User: The target is IagB, a type III secretion system invasion protein: MKRLLLLWLLLSQGALANCWDSAGHRYHVDPYLLFAIAKVESGMNPHAVGWNRDGTRDVGLMQINSIHFPELQRAGIDEARLMSEPCTSIRVGASILSGMINVYGNNWEAVGAYNAGLKKENYPQRMVYARKVWQTYQHIKTRPAY

The starting design is an antibody Fv: VH: QVQLQESGPGLVKPSETLSLTCTVSGFSISRYSWHWVRQAPGKGLEWLGVINGRGRALYNTPFTSRLTISVDTSKNQFSLKLSSVTAADTAVYYCARLGIFGDAHWGQGTLVTVSS VL: EIVLTQSPDFQSVTPKEKVTITCRASQSVMEFLHWYQQKPDQSPKLLIKHASELVSGIPSRFSGSGSGTDFTLTINSLEAEDAATYYCQQSLSSPLTFGQGTKLEIK

How does it sit on the target?

Model: The complexes are all models, and every binding outcome is predicted from them rather than measured. Numbering is sequential along each chain; binder residues carry VH or VL, and the rest are the target's.

VH I100 and VH F101 lie against W108, with VH F101 also reaching L33 and Y137. VL F32 and VL H50 rest on W134, while VL L92, VL S93 and VL S94 hydrogen-bond along the stretch from Y104 to E109. Salt bridges join VH R31 to D21 and VL E31 to R131.

User: What does VH L58->T do?

Model: Predicted affinity is far lower than for the start. In CDR-H2, leucine only grazes V103, Y104 and G105. Threonine keeps no stable contact, and VL S93 loses its hydrogen bond to E109. Such light original contacts hardly explain so large a drop.

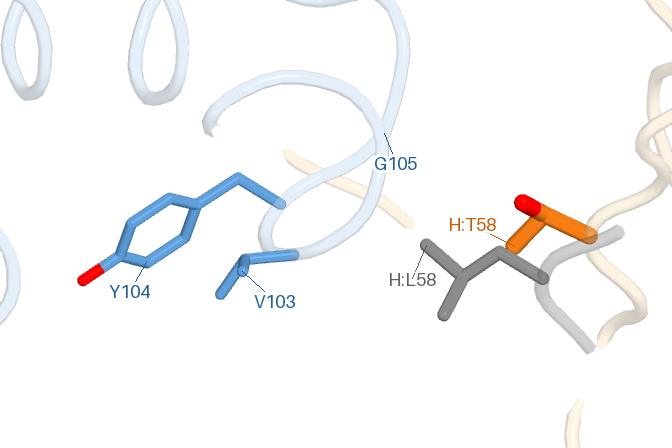
VH L58->T, with the old side chain gray, the new one orange, and target V103, Y104 and G105 blue. Dashes in these pictures mark polar contacts in a single prediction; the text counts only contacts that most of the models share.

User: How about VH N52->Q with VH F101->L?

Model: This candidate scores above the start and becomes the running best. In CDR-H2, asparagine merely brushes N102, whereas the longer glutamine hydrogen-bonds to S98 and lies against I101. In CDR-H3, leucine keeps phenylalanine's partners and adds target Y32. Nearby, VH L98 gains a backbone hydrogen bond to N106, and VH I100 reaches N106 and V111. This comparison cannot credit either substitution separately.

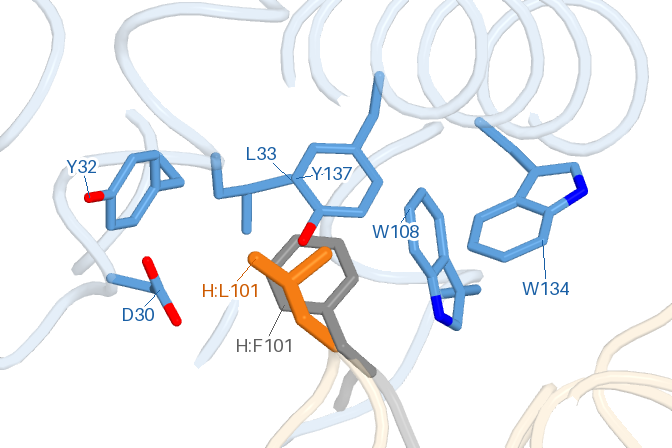
VH F101->L among target D30, Y32, L33, W108 and Y137.

User: On that background, what about VH V50->T?

Model: It ranks about level, so the running best stays. This CDR-H2 valine's faint contact with N106 disappears, as do the hydrogen bonds from VH Q52 to S98 and VH L98 to N106. Those bonds appear dispensable here.

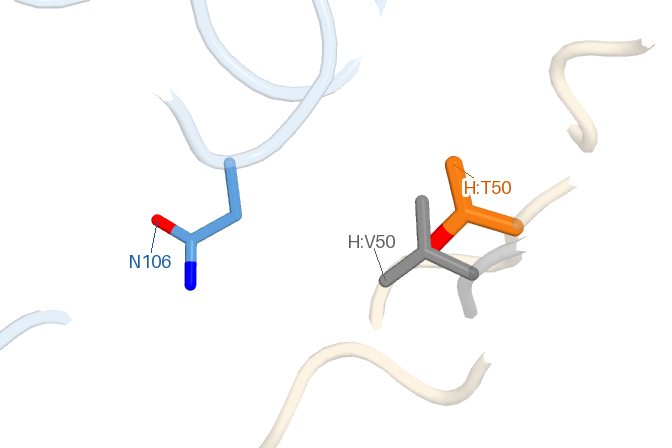
VH V50->T beside target N106.

User: And VL M30->F?

Model: Predicted affinity is essentially unchanged, and methionine stays. Either side chain lies against M127 and R131 from CDR-L1, suggesting room for different large hydrophobic groups. Contacts elsewhere show both gains and losses.

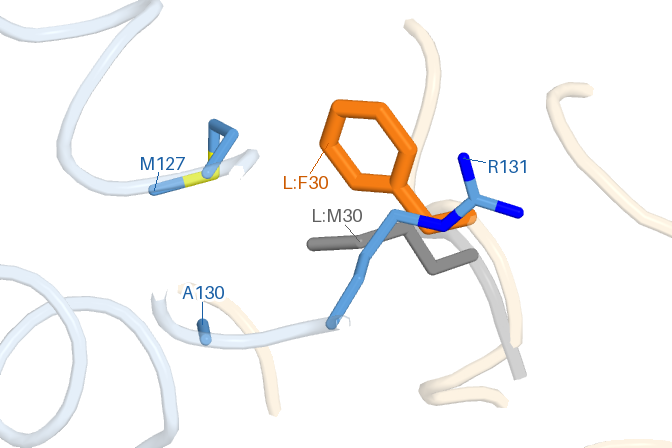
VL M30->F with target M127, A130 and R131.

User: What happens with VL S93->D?

Model: The modelled interface deteriorates. The CDR-L3 serine hydrogen-bonds to E109; aspartate instead puts a negative charge beside that glutamate. Repulsion probably outweighs its new hydrogen bond to Y123.

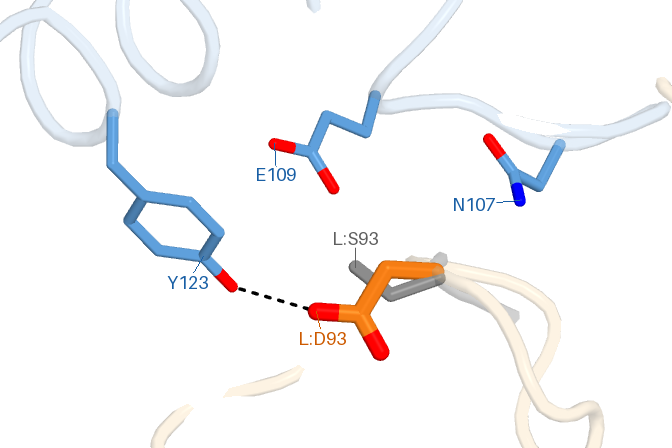
VL S93->D near target N107, E109 and Y123.

User: How does VL H50->I fare?

Model: It scores far below the running best. Both residues contact W134 from CDR-L2, but branched isoleucine may be a poor replacement for a flat, polar ring. VH also loses hydrogen bonds to S98 and N106, though the same losses are harmless with VH V50->T, so the contacts leave the drop largely unexplained.

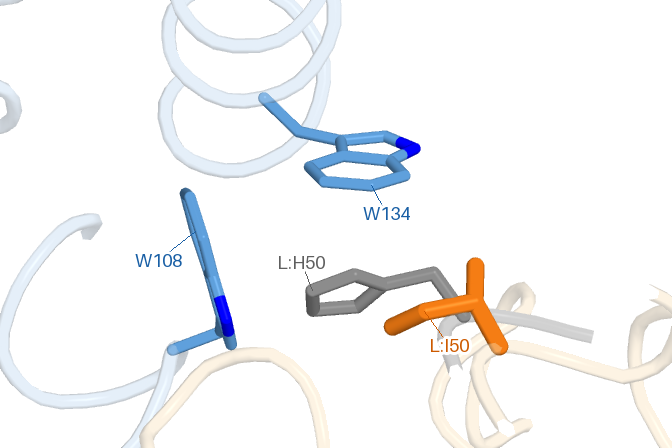
VL H50->I beside target W108 and W134.

User: What about VH Q52->D?

Model: By the model, this candidate is far less likely to bind. The shorter aspartate gives up the hydrogen bond to S98 and the contact with I101, resting against H28 instead. Lost reach and the cost of partly burying a charge are plausible causes.

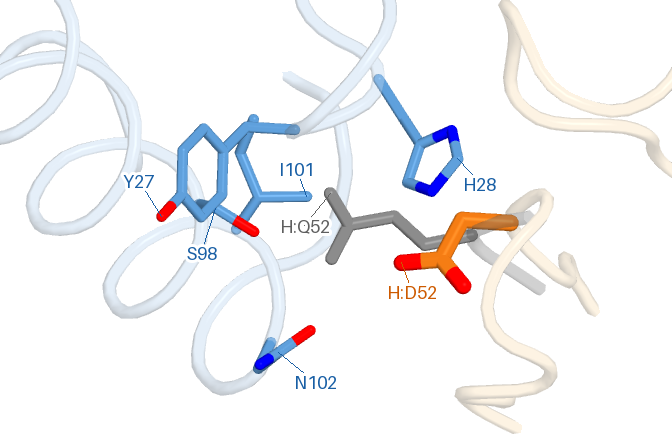
VH Q52->D with target H28, S98, I101 and N102.

User: And VH L101->F together with VL M30->F?

Model: The pair ranks lower than the running best. VL F30 keeps methionine's partners, while VH F101 loses target Y32, and its loop loses the backbone bond to N106 and the contact with V111. Since VL M30->F alone is neutral, the likely cause is VH position 101, where leucine seems to fit better than the larger ring.

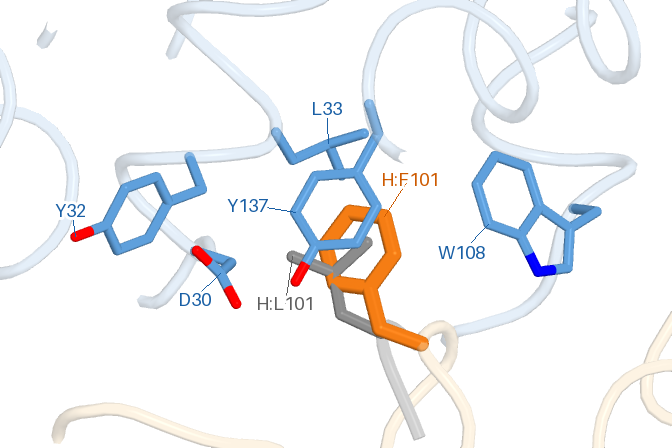
VH L101->F among target D30, Y32, L33, W108 and Y137.

User: What does VL S94->Q do?

Model: Predicted affinity is much lower. Serine in CDR-L3 hydrogen-bonds to N107 and the backbone of Y104. The candidate cannot be placed reliably on the target, so its contacts are unknown; glutamine may be too long for this spot.

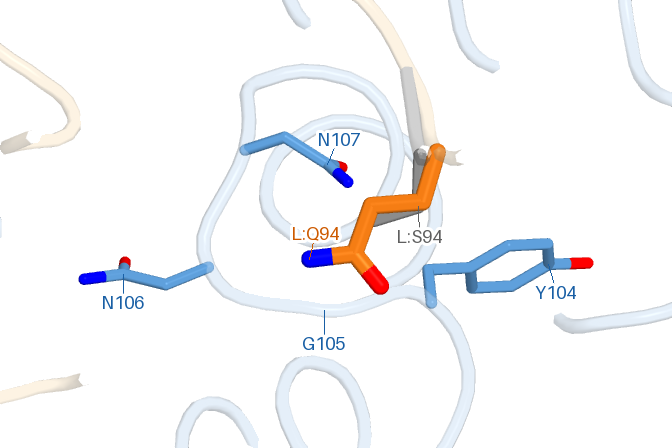
VL S94->Q near target Y104, G105, N106 and N107.

User: How about VL F32->T?

Model: The modelled interface deteriorates sharply. The CDR-L1 phenylalanine spans W108 and W134, whereas threonine reaches only W108, and VH loses hydrogen bonds to S98 and N106. Bridging these tryptophans probably takes a broad hydrophobic side chain.

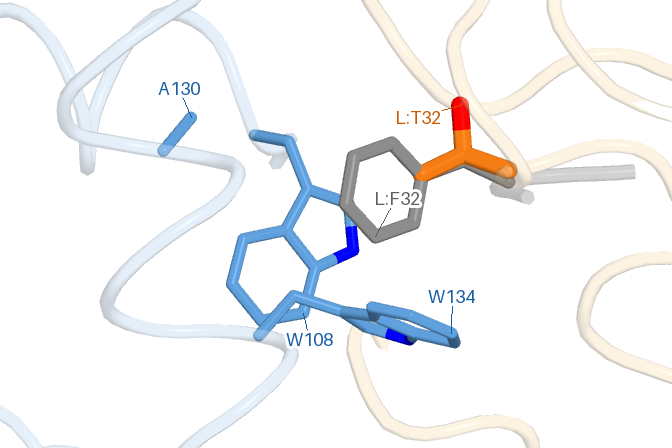
VL F32->T with target W108, A130 and W134.

User: What comes of VH R31->Q with VH Q52->L?

Model: They score about the same as the running best and are not kept. In CDR-H1, VH Q31 trades the D21 salt bridge for hydrogen bonds to H25. VH L52 loses the S98 bond but lies against I101, N102 and G105, while VH R54 picks up bonds to S98 and the S95 backbone. These exchanges may balance, though neither substitution is isolated.

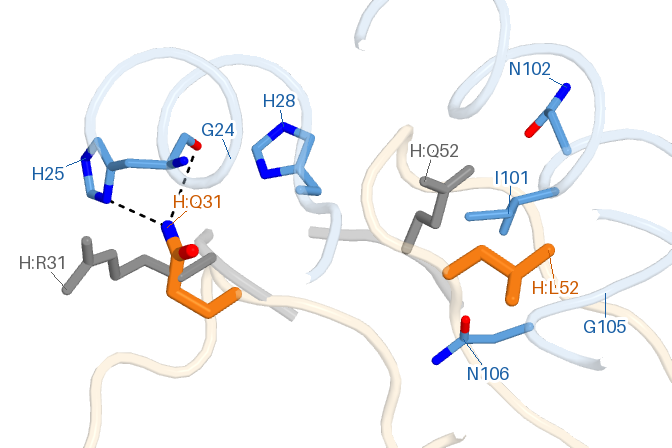
VH R31->Q and VH Q52->L with target H25, I101, N102 and G105.

User: And VH I100->G with VL S93->L?

Model: This candidate ranks far lower, and its position on the target is uncertain. Glycine removes a CDR-H3 side chain nestled among L33, N106, N107, W108 and V111, and may loosen the loop. Leucine removes the CDR-L3 hydroxyl that bonds to E109. Either or both could be responsible.

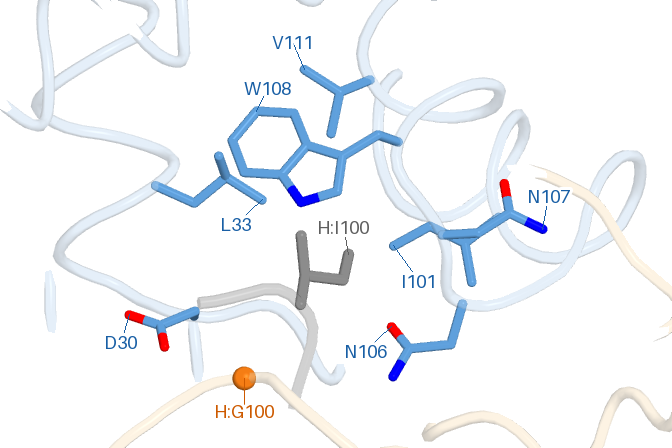
VH I100->G, laid onto the earlier design's pose, among target L33, N106, N107, W108 and V111.

User: What about VL E31->K?

Model: It scores below the running best. The CDR-L1 glutamate forms a salt bridge with R131, while lysine only skims W134. Losing that charge pairing is the likely cost.

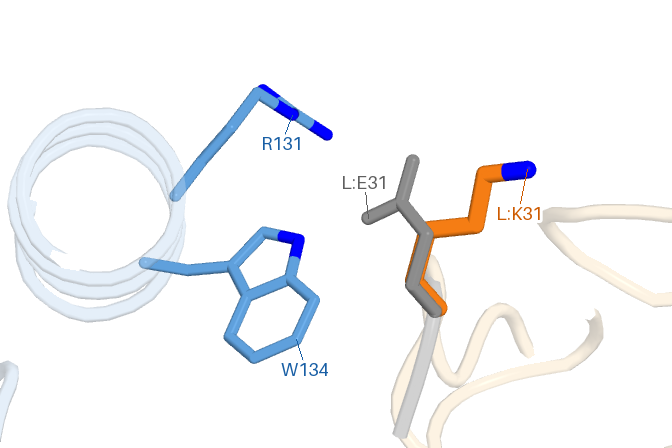
VL E31->K beside target R131 and W134.

User: How does VL S91->D fare?

Model: Predicted affinity is higher, making this the running best. Both residues bond backbone to backbone with W108 from CDR-L3. Elsewhere, VH R31 gains a backbone bond with V29 and VL H50 a hydrogen bond to W134, while VH I100 loses contact with L33 and V111. The local contact does not explain the gain, which may be indirect.

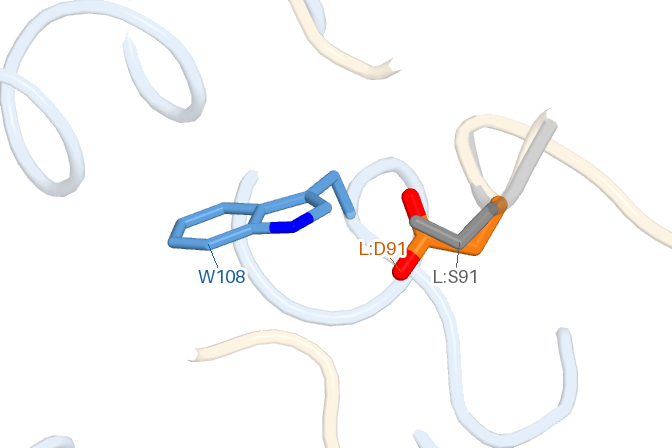
VL S91->D beside target W108.

User: With that carried forward, what does VH Y32->R do?

Model: The modelled interface improves, and this candidate becomes the running best. The CDR-H1 tyrosine lies across V29, D30 and P31; arginine concentrates on D30, adding a salt bridge. VH S28 also gains a hydrogen bond to H25, and VH Q52 to N102. Matching the charge of D30 probably outweighs the lost packing.

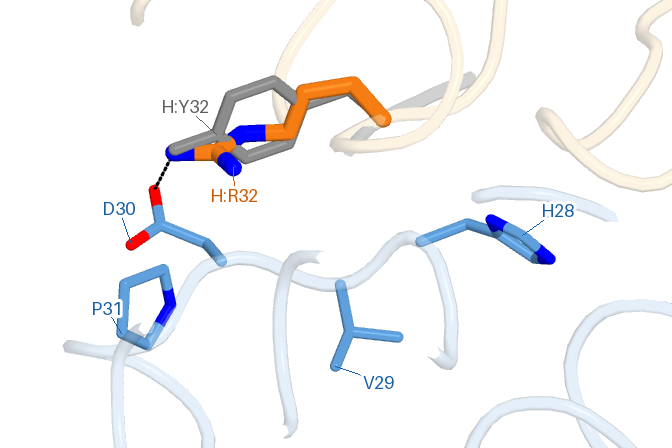
VH Y32->R with target H28, V29, D30 and P31.

User: Which design is best overall?

Model: It carries VH Y32->R, VH N52->Q, VH F101->L and VL S91->D, with predicted affinity far higher than the start's and a confidently modelled interface: VH: QVQLQESGPGLVKPSETLSLTCTVSGFSISRRSWHWVRQAPGKGLEWLGVIQGRGRALYNTPFTSRLTISVDTSKNQFSLKLSSVTAADTAVYYCARLGILGDAHWGQGTLVTVSS VL: EIVLTQSPDFQSVTPKEKVTITCRASQSVMEFLHWYQQKPDQSPKLLIKHASELVSGIPSRFSGSGSGTDFTLTINSLEAEDAATYYCQQDLSSPLTFGQGTKLEIK

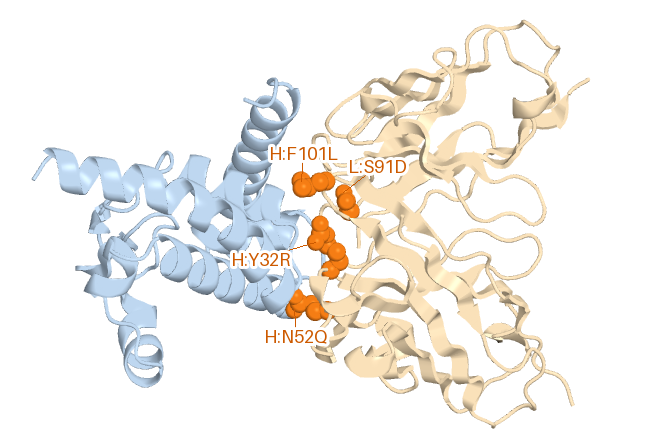
The whole final complex, with the target pale blue, the binder pale orange and side chains that differ from the start as orange spheres.

User: What does this target want from a binder?

Model: The predictions favor hydrophobic cover around W108 and W134: VH I100, leucine over phenylalanine at VH 101, and the rings of VL F32 and VL H50. Around that core, they favor opposite charges, with VH R32 facing D30 and VL E31 facing R131, plus small hydrogen-bonding side chains at VL 93 and VL 94. Glutamine suits VH 52, though leucine is tolerated alongside VH Q31, and VL 30 accepts methionine or phenylalanine. VH L58 and VL D91 are preferred for less clear reasons.

They argue against aspartate at VH 52 or VL 93, a positive charge at VL 31, a long side chain at VL 94, and removing the rings that lie against W134.